User: The target is the beta-lactamase hydrolase-like protein phosphatase-like domain-containing protein from Vibrio.

Target sequence: MNITKIAENYSVSPQIAVQDIATIKEMGFDGIVCNRPNGEEQGQPLFDELMLEAANQGIDIVAIPMNGPEVTMPMVEQFNQFMQQHQRVLAFCRTGNRSSIIWKAALAVN

Starting nanobody, numbered sequentially along the chain: QVKLQESGGGLVQPGESLTLSCAVSVRIFSLYLLGWYRQAPGKQREMVASINRYGRLFYLDSVKGRFTVSRDNTKNTVKLQMNSLKPEDTAIYYCNALLLLRGIAYDYWGQGTQVTVSS

Structure prediction before any mutation:
Amino acid sequence: MNITKIAENYSVSPQIAVQDIATIKEMGFDGIVCNRPNGEEQGQPLFDELMLEAANQGIDIVAIPMNGPEVTMPMVEQFNQFMQQHQRVLAFCRTGNRSSIIWKAALAVN
Amino acid sequence: QVKLQESGGGLVQPGESLTLSCAVSVRIFSLYLLGWYRQAPGKQREMVASINRYGRLFYLDSVKGRFTVSRDNTKNTVKLQMNSLKPEDTAIYYCNALLLLRGIAYDYWGQGTQVTVSS
Repeated sequence: MNITKIAENYSVSPQIAVQDIATIKEMGFDGIVCNRPNGEEQGQPLFDELMLEAANQGIDIVAIPMNGPEVTMPMVEQFNQFMQQHQRVLAFCRTGNRSSIIWKAALAVN
Repeated sequence: QVKLQESGGGLVQPGESLTLSCAVSVRIFSLYLLGWYRQAPGKQREMVASINRYGRLFYLDSVKGRFTVSRDNTKNTVKLQMNSLKPEDTAIYYCNALLLLRGIAYDYWGQGTQVTVSS
């Protein structure tokens, strides 16, 4: 798993697998943000599959899907609410880039 | 044409100071999130410090208390004062400017300036 630390409370990664969620929990993350819409790539885990495993592991997960670098204010509001409820968050999309953009967008407007 | 031009990098001894400066050629500079990133060889790029349009600050934990980011909205510059430099601060430092406007993130980068702290 290729995790990039952005800040003490925020890291990003490429697409995660369902089996990665147990490892993410063991690493000390207490929240996951999915910035990747379903259906971008063949073989991509559905968000609902990730959500079921997150529930099994006792780690919160939210979907804030981004179709590109576009970041809307509702996305930022949802992101900020999730970040306020958690101490260490891992966000992912295909490469991690959209997950980095939304974090920077939140910094820009907060 | 958006241009970010870094200056102030160089070679220093541990414990010394450097000031990085970045001139940012954009139309509405005061609305940008301005920041500094660094990348050491073989490592991922990390945000070191940023300052948003309201003056709110972010610092990487390892530089808190040693580095200070500031902006001058009249000169369209962002600076990074780096004090008590350590060998682990050695990296290429990149200026970054991000504008969120009507749901679009405009994200601009400089070419980088080398900072080397002798070991």

Model: Every structure and binding effect discussed here is computed rather than measured.

User: Take Y54F/L98F. Binder Y54 in CDR2 touches target V109 and N110, and L98 in CDR3 touches target K104. Does predicted binding go down?

Model: No, it rises sharply, and this mutant becomes the incumbent. F54 keeps only N110, but F98 lies against target I101, K104, A105 and A108. The ring probably covers this largely nonpolar helix face better than leucine, though the two replacements share the credit.

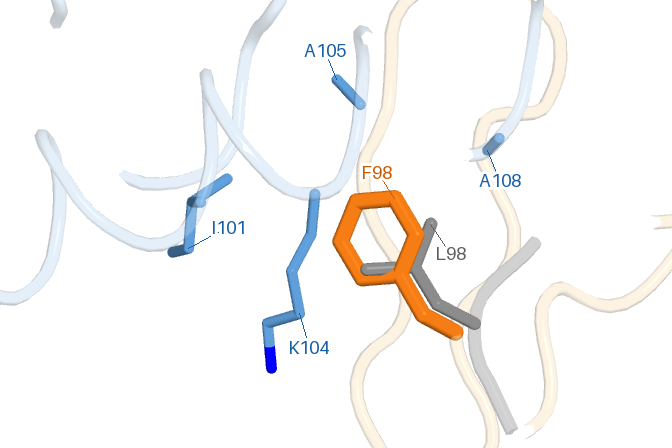
L98F beside target I101, K104, A105 and A108, with the old side chain gray, the new one orange and target residues blue. In every panel, a dashed line is a polar contact in that particular model; only those that persist from model to model count as bonds in the text.

User: Binder S50 in CDR2 just grazes target L107. How does S50T affect the computed favourability of binding?

Model: It goes up, so T50 is carried forward. Threonine also only brushes L107, and binder F58 loses target W103, so the contacts don't explain the gain.

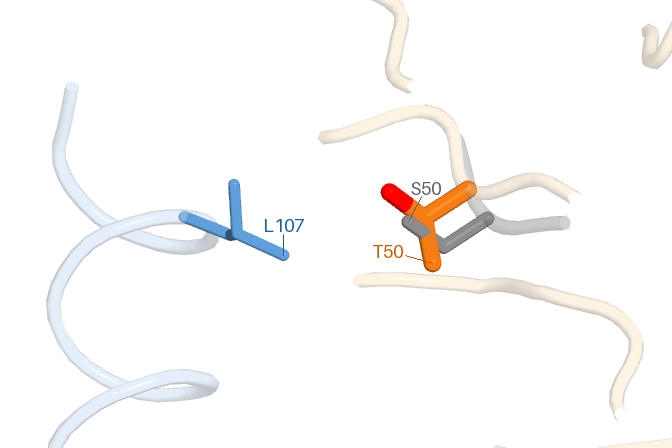
S50T beside target L107.

User: Next is L33M/N52W/L100K/A105W. Binder L33 in CDR1 touches target K104, L107 and A108, while N52 in CDR2 touches A108 and hydrogen-bonds to the L107 and N110 backbone. In CDR3, L100 meets target V71, and binder A105 pairs backbones with target P69. Is this predicted to at least match the incumbent?

Model: No, it falls far short, with no reliable bound structure. Tryptophan cannot reproduce asparagine's amide bonding and may crowd the site, but any of the four replacements could be responsible.

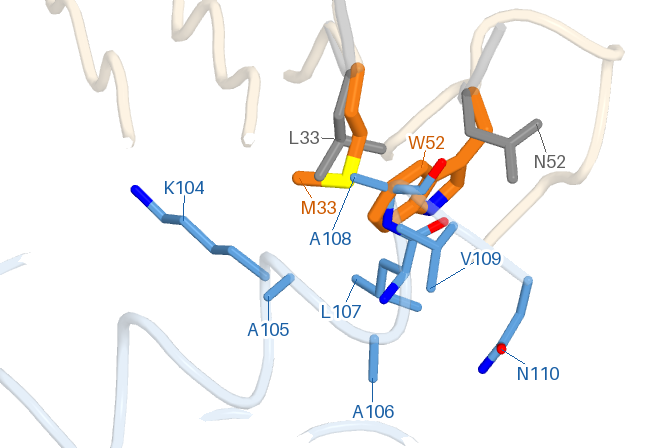
N52W and L33M overlaid on the incumbent's pose, near target residues K104 through N110.

User: Binder F98 covers target I101, K104, A105 and A108. Is F98E modelled to bind more tightly or more loosely?

Model: Much more loosely. E98 forms a salt bridge with K104 but gives up the other three residues. The charge pair apparently cannot repay the lost nonpolar cover.

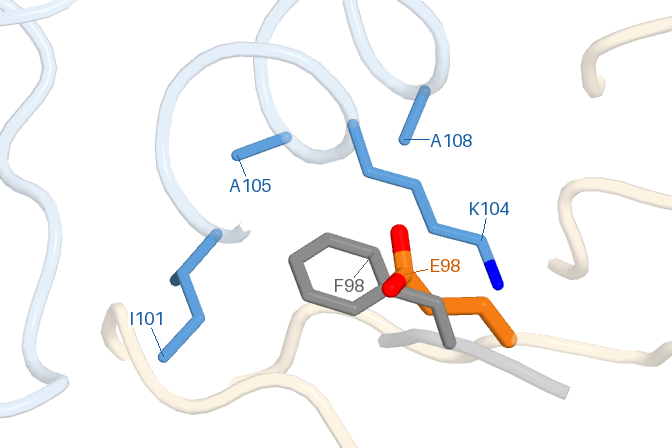
F98E beside target I101, K104, A105 and A108.

User: Would I regret ordering F98T, which replaces that same ring on the target helix?

Model: Probably, as predicted binding gets much worse. The model cannot place this mutant with confidence. Threonine is likely too short and polar to span the patch.

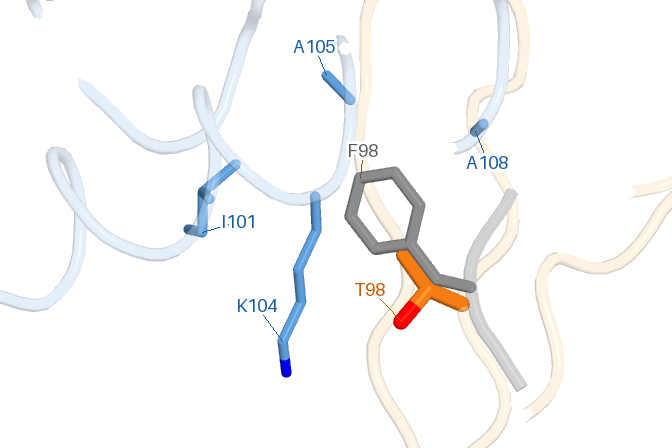
F98T beside target I101, K104, A105 and A108.

User: In CDR3, L100 touches target V71, and D107 touches target I101 and forms a salt bridge with K104. Does L100P/D107E improve predicted recognition?

Model: No, it worsens greatly. P100 trades V71 for target A105 and A108, while E107 keeps the salt bridge but loses I101. Proline may distort the loop, or the longer acid may fit poorly.

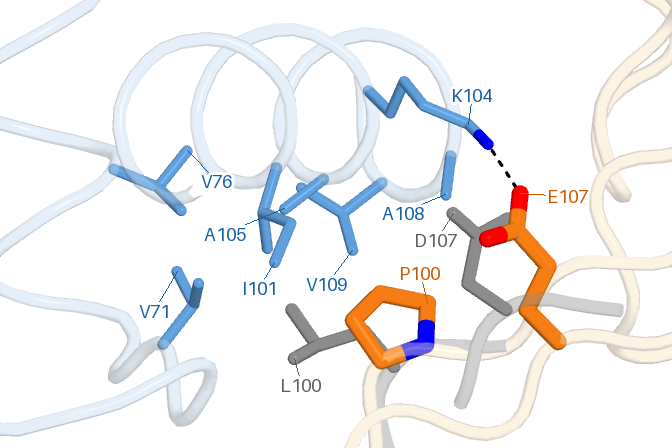
L100P and D107E near target V71, I101, K104, A105 and A108.

User: With F98 on the target's helix patch and L100 on target V71, does F98Y/L100S lower predicted binding?

Model: Yes, it does. Y98 keeps target K104, A105 and A108 but loses I101, and S100 scarcely reaches V71. Both replacements add a hydroxyl where the surface seems to prefer hydrocarbon, and either could be costly.

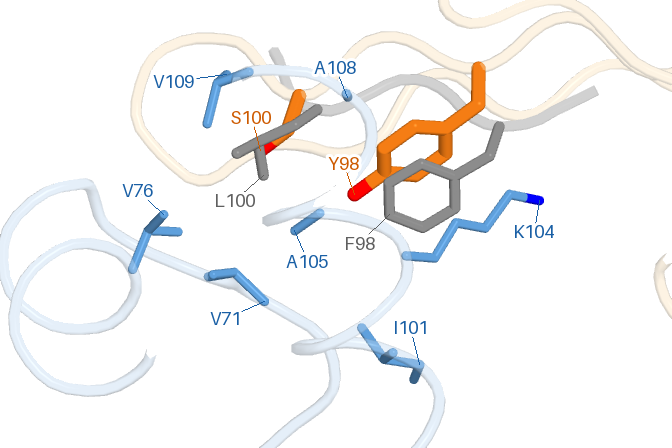
F98Y and L100S near target V71, I101, K104, A105 and A108.

User: Binder L33 rests on target K104, L107 and A108, and R56 in CDR2 touches target N110 and hydrogen-bonds to its backbone. What does L33F/R56L do to computed favourability?

Model: It drops steeply, and no dependable complex emerges. The ring may not fit at 33, and a leucine side chain cannot supply the hydrogen bond at 56. Their effects can't be separated.

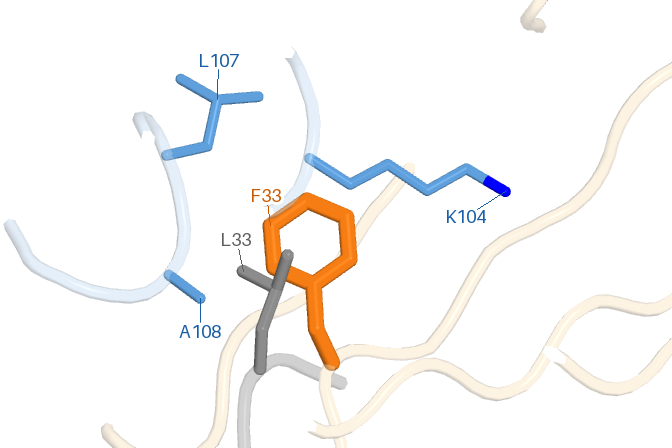
L33F beside target K104, L107 and A108.

User: F98I/D107I replaces the ring on the target helix and the acid paired with target K104. Is it expected to be at least as good as the incumbent?

Model: No, it misses by a wide margin, and its placement is uncertain. Losing both the broad ring and a charge partner for K104 plausibly outweighs any hydrophobic gain.

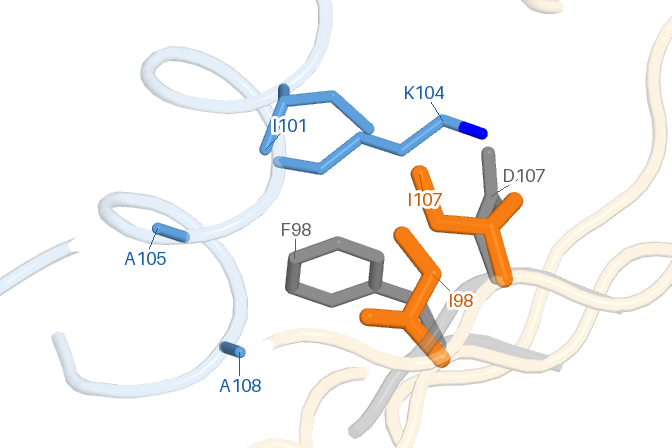
F98I and D107I overlaid on the incumbent's pose, near target I101, K104, A105 and A108.

User: What about R56P alone, at the arginine that hydrogen-bonds to target N110? Is predicted binding tighter or looser?

Model: Far looser, with no convincing bound arrangement. Proline lacks arginine's reach and hydrogen-bond donors, and it may also bend CDR2 out of shape.

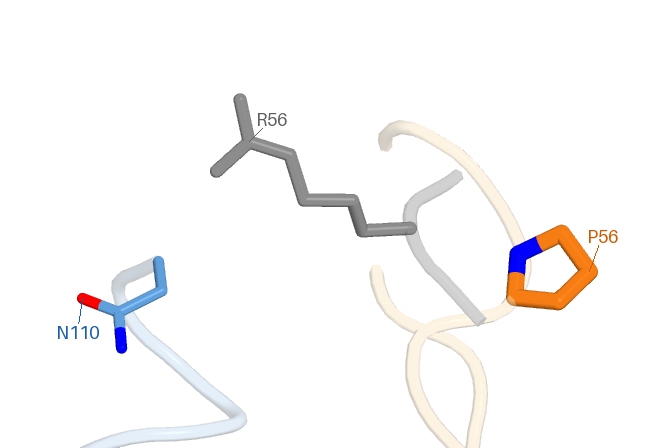
R56P overlaid on the incumbent's pose, beside target N110.

User: F98M puts a flexible nonpolar chain where the ring touches target I101, K104, A105 and A108. Would I regret that order?

Model: Probably, since computed binding gets worse. M98 retains only K104, which suggests that shape matters here as well as hydrophobicity.

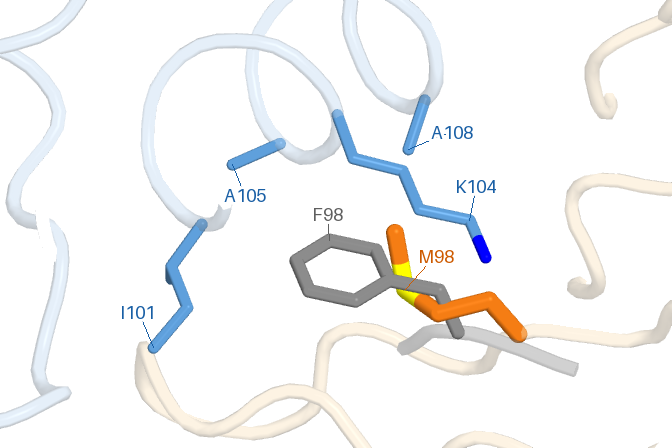
F98M beside target I101, K104, A105 and A108.

User: Binder F54 lies against target N110. Does F54D give better modelled recognition?

Model: No, much poorer. D54 makes no lasting target contact, and binder N52 loses target A108. A short acid may be unable to reach the end of the target chain, or may be repelled by its terminal carboxylate.

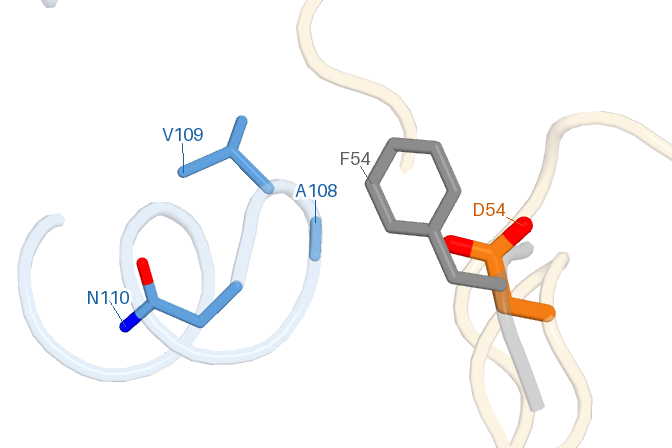
F54D near target A108, V109 and N110.

User: Now I28D/F54R/F58E/L100I. Binder I28 in CDR1 has no steady target contact, F54 touches target N110, F58 in CDR2 touches target A7, and L100 touches target V71. Does predicted binding fall?

Model: No, it rises, and all four replacements enter the incumbent. R54 hydrogen-bonds to the target V109 backbone, E58 touches target L107, and I100 adds target A105 to V71. D28 still makes no stable contact. Framework M47 gains a backbone bond to target I6 but leaves L107. Arginine's reach and isoleucine's extra packing may help, though neither is isolated.

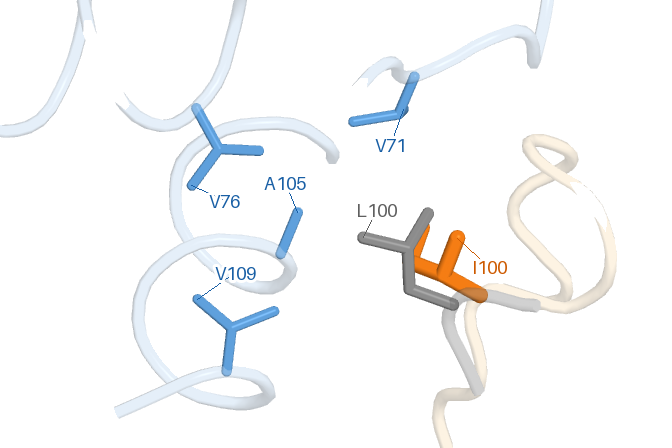
L100I near target V71, V76, A105 and V109.

User: F98 still covers the helix patch, while R102 in CDR3 has no regular target contact. How does F98L/R102D affect computed favourability?

Model: It falls a long way. L98 touches only target K104, as in the starting design, and D102 makes no steady contact. The lost ring is the likelier cause, although the charge reversal could contribute.

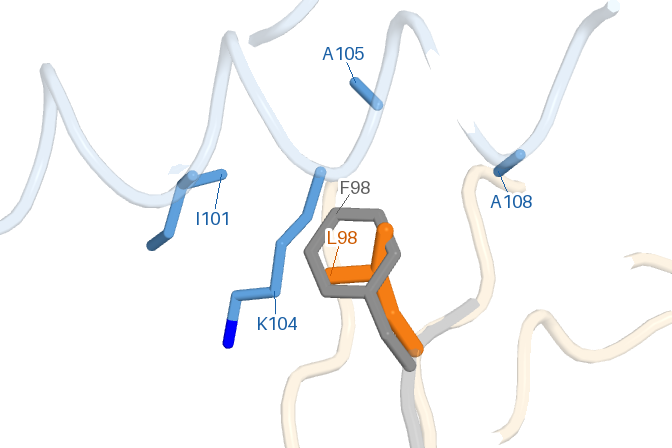
F98L beside target I101, K104, A105 and A108.

User: Binder L33 touches target K104, L107 and A108, and N96 in CDR3 hydrogen-bonds to K104. Is L33I/N96D predicted to hold its own against the incumbent?

Model: No, it is far behind. D96 forms a salt bridge with K104, but I33 loses that lysine and F98 loses A108. Isoleucine's branching may disturb the packing, or a second acid near binder D107 may be unfavourable.

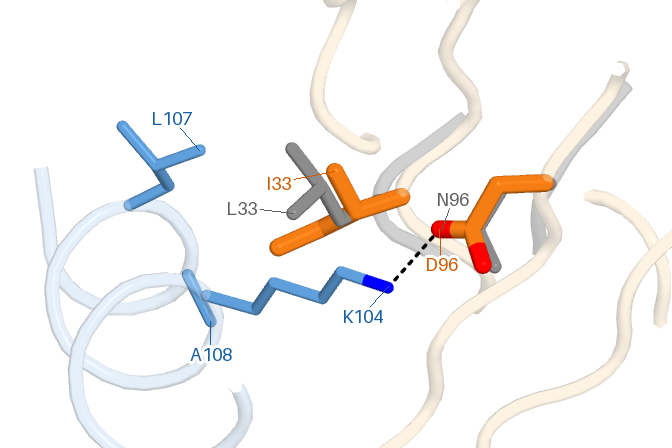
L33I and N96D near target K104, L107 and A108.

User: F98W enlarges the ring lying on target I101, K104, A105 and A108. Is modelled binding tighter or looser?

Model: Much looser. W98 misses I101, while binder R54 and G103 lose their hydrogen bonds to the backbone of target V109 and V71. The bulkier ring may push neighbouring loops out of position.

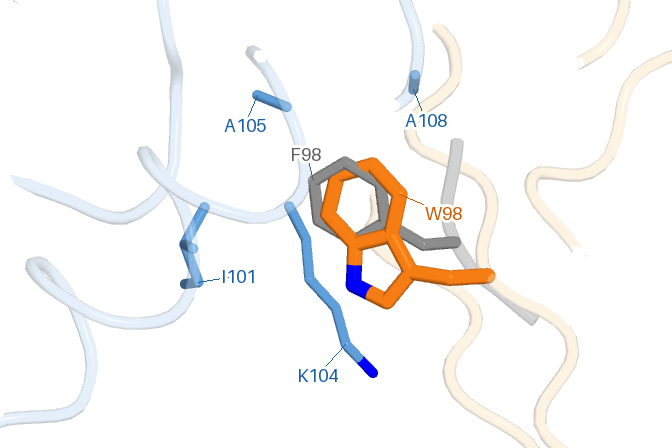
F98W beside target I101, K104, A105 and A108.

User: R53 in CDR2 only skims target A108, and F98 sits on the helix patch. Is R53F/F98N an order I'd regret?

Model: Probably, because expected binding is much worse and no trustworthy pose results. Small, polar asparagine likely leaves the patch uncovered. The part played by F53 is unknown.

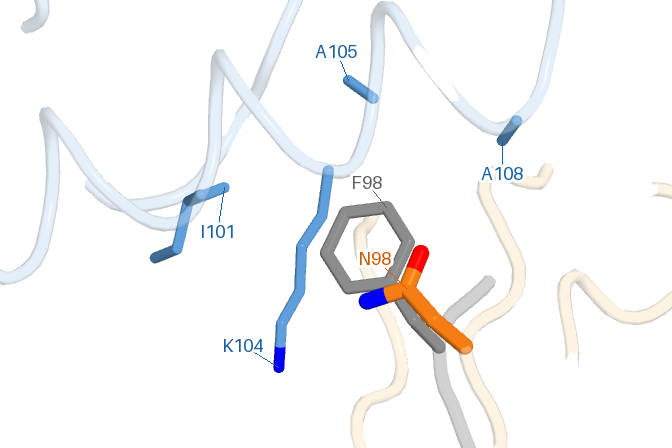
F98N beside target I101, K104, A105 and A108.

User: Binder L33 and F98 both touch target K104 and A108, with L107, I101 and A105 split between them. Does L33T/F98R improve predicted recognition?

Model: No, it deteriorates badly, and the complex cannot be modelled reliably. Threonine offers less nonpolar surface, and arginine would put a positive charge beside K104. Either could undermine the interface.

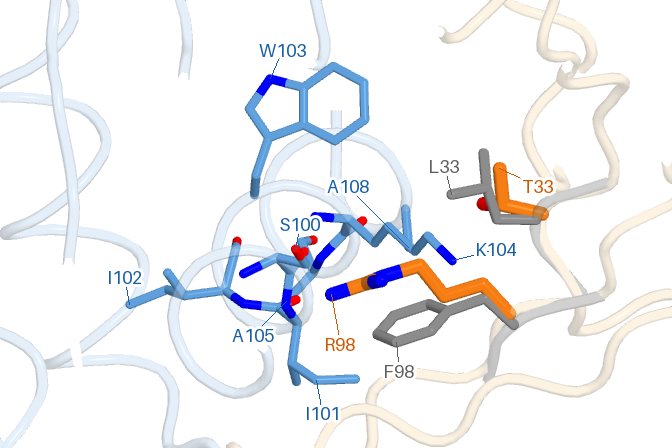
F98R and L33T overlaid on the incumbent's pose, near target residues S100 through A105 and A108.

User: Which design is best overall, and what does this target want?

Model: The best carries I28D/S50T/Y54R/F58E/L98F/L100I. It is predicted to bind far better than the start, with a confidently modelled interface.

Its sequence is: QVKLQESGGGLVQPGESLTLSCAVSVRDFSLYLLGWYRQAPGKQREMVATINRRGRLEYLDSVKGRFTVSRDNTKNTVKLQMNSLKPEDTAIYYCNAFLILRGIAYDYWGQGTQVTVSS

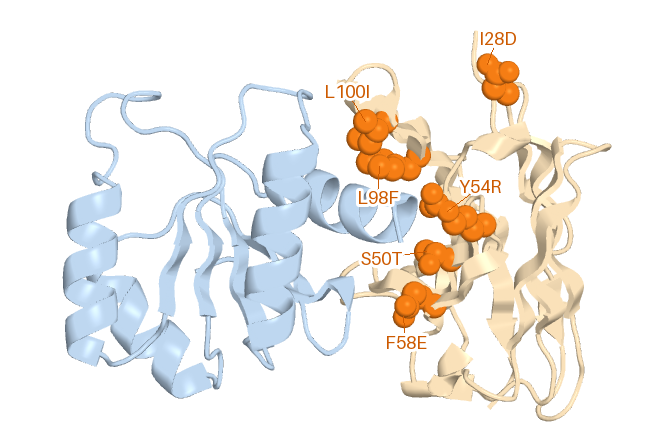
The whole final complex, with the target pale blue, the binder pale orange and side chains that differ from the start as orange spheres.

The predictions favor nonpolar cover of the target's C-terminal helix. The clearest preference is phenylalanine at binder 98, spanning target I101, K104, A105 and A108. Leucine at 33 and isoleucine at 100 extend that cover to target L107 and V71, although both are varied only alongside other replacements.

Polar groups surround this core. Binder N96 and D107 engage target K104, N52 and R54 hydrogen-bond to the backbone at the target's end, and R56 rests on N110. Binder G103 and A105 pair backbones with target V71 and P69, while framework Q44 and M47 meet the target's N-terminal segment. T50 is favored for reasons that remain unclear.

The predictions argue against smaller, larger, more flexible or polar residues at 98, aspartate at 54 and proline at 56. Neither mutant that adds a salt bridge to target K104 comes out ahead, and both lose packing on the helix, so that packing appears to be the thing to protect.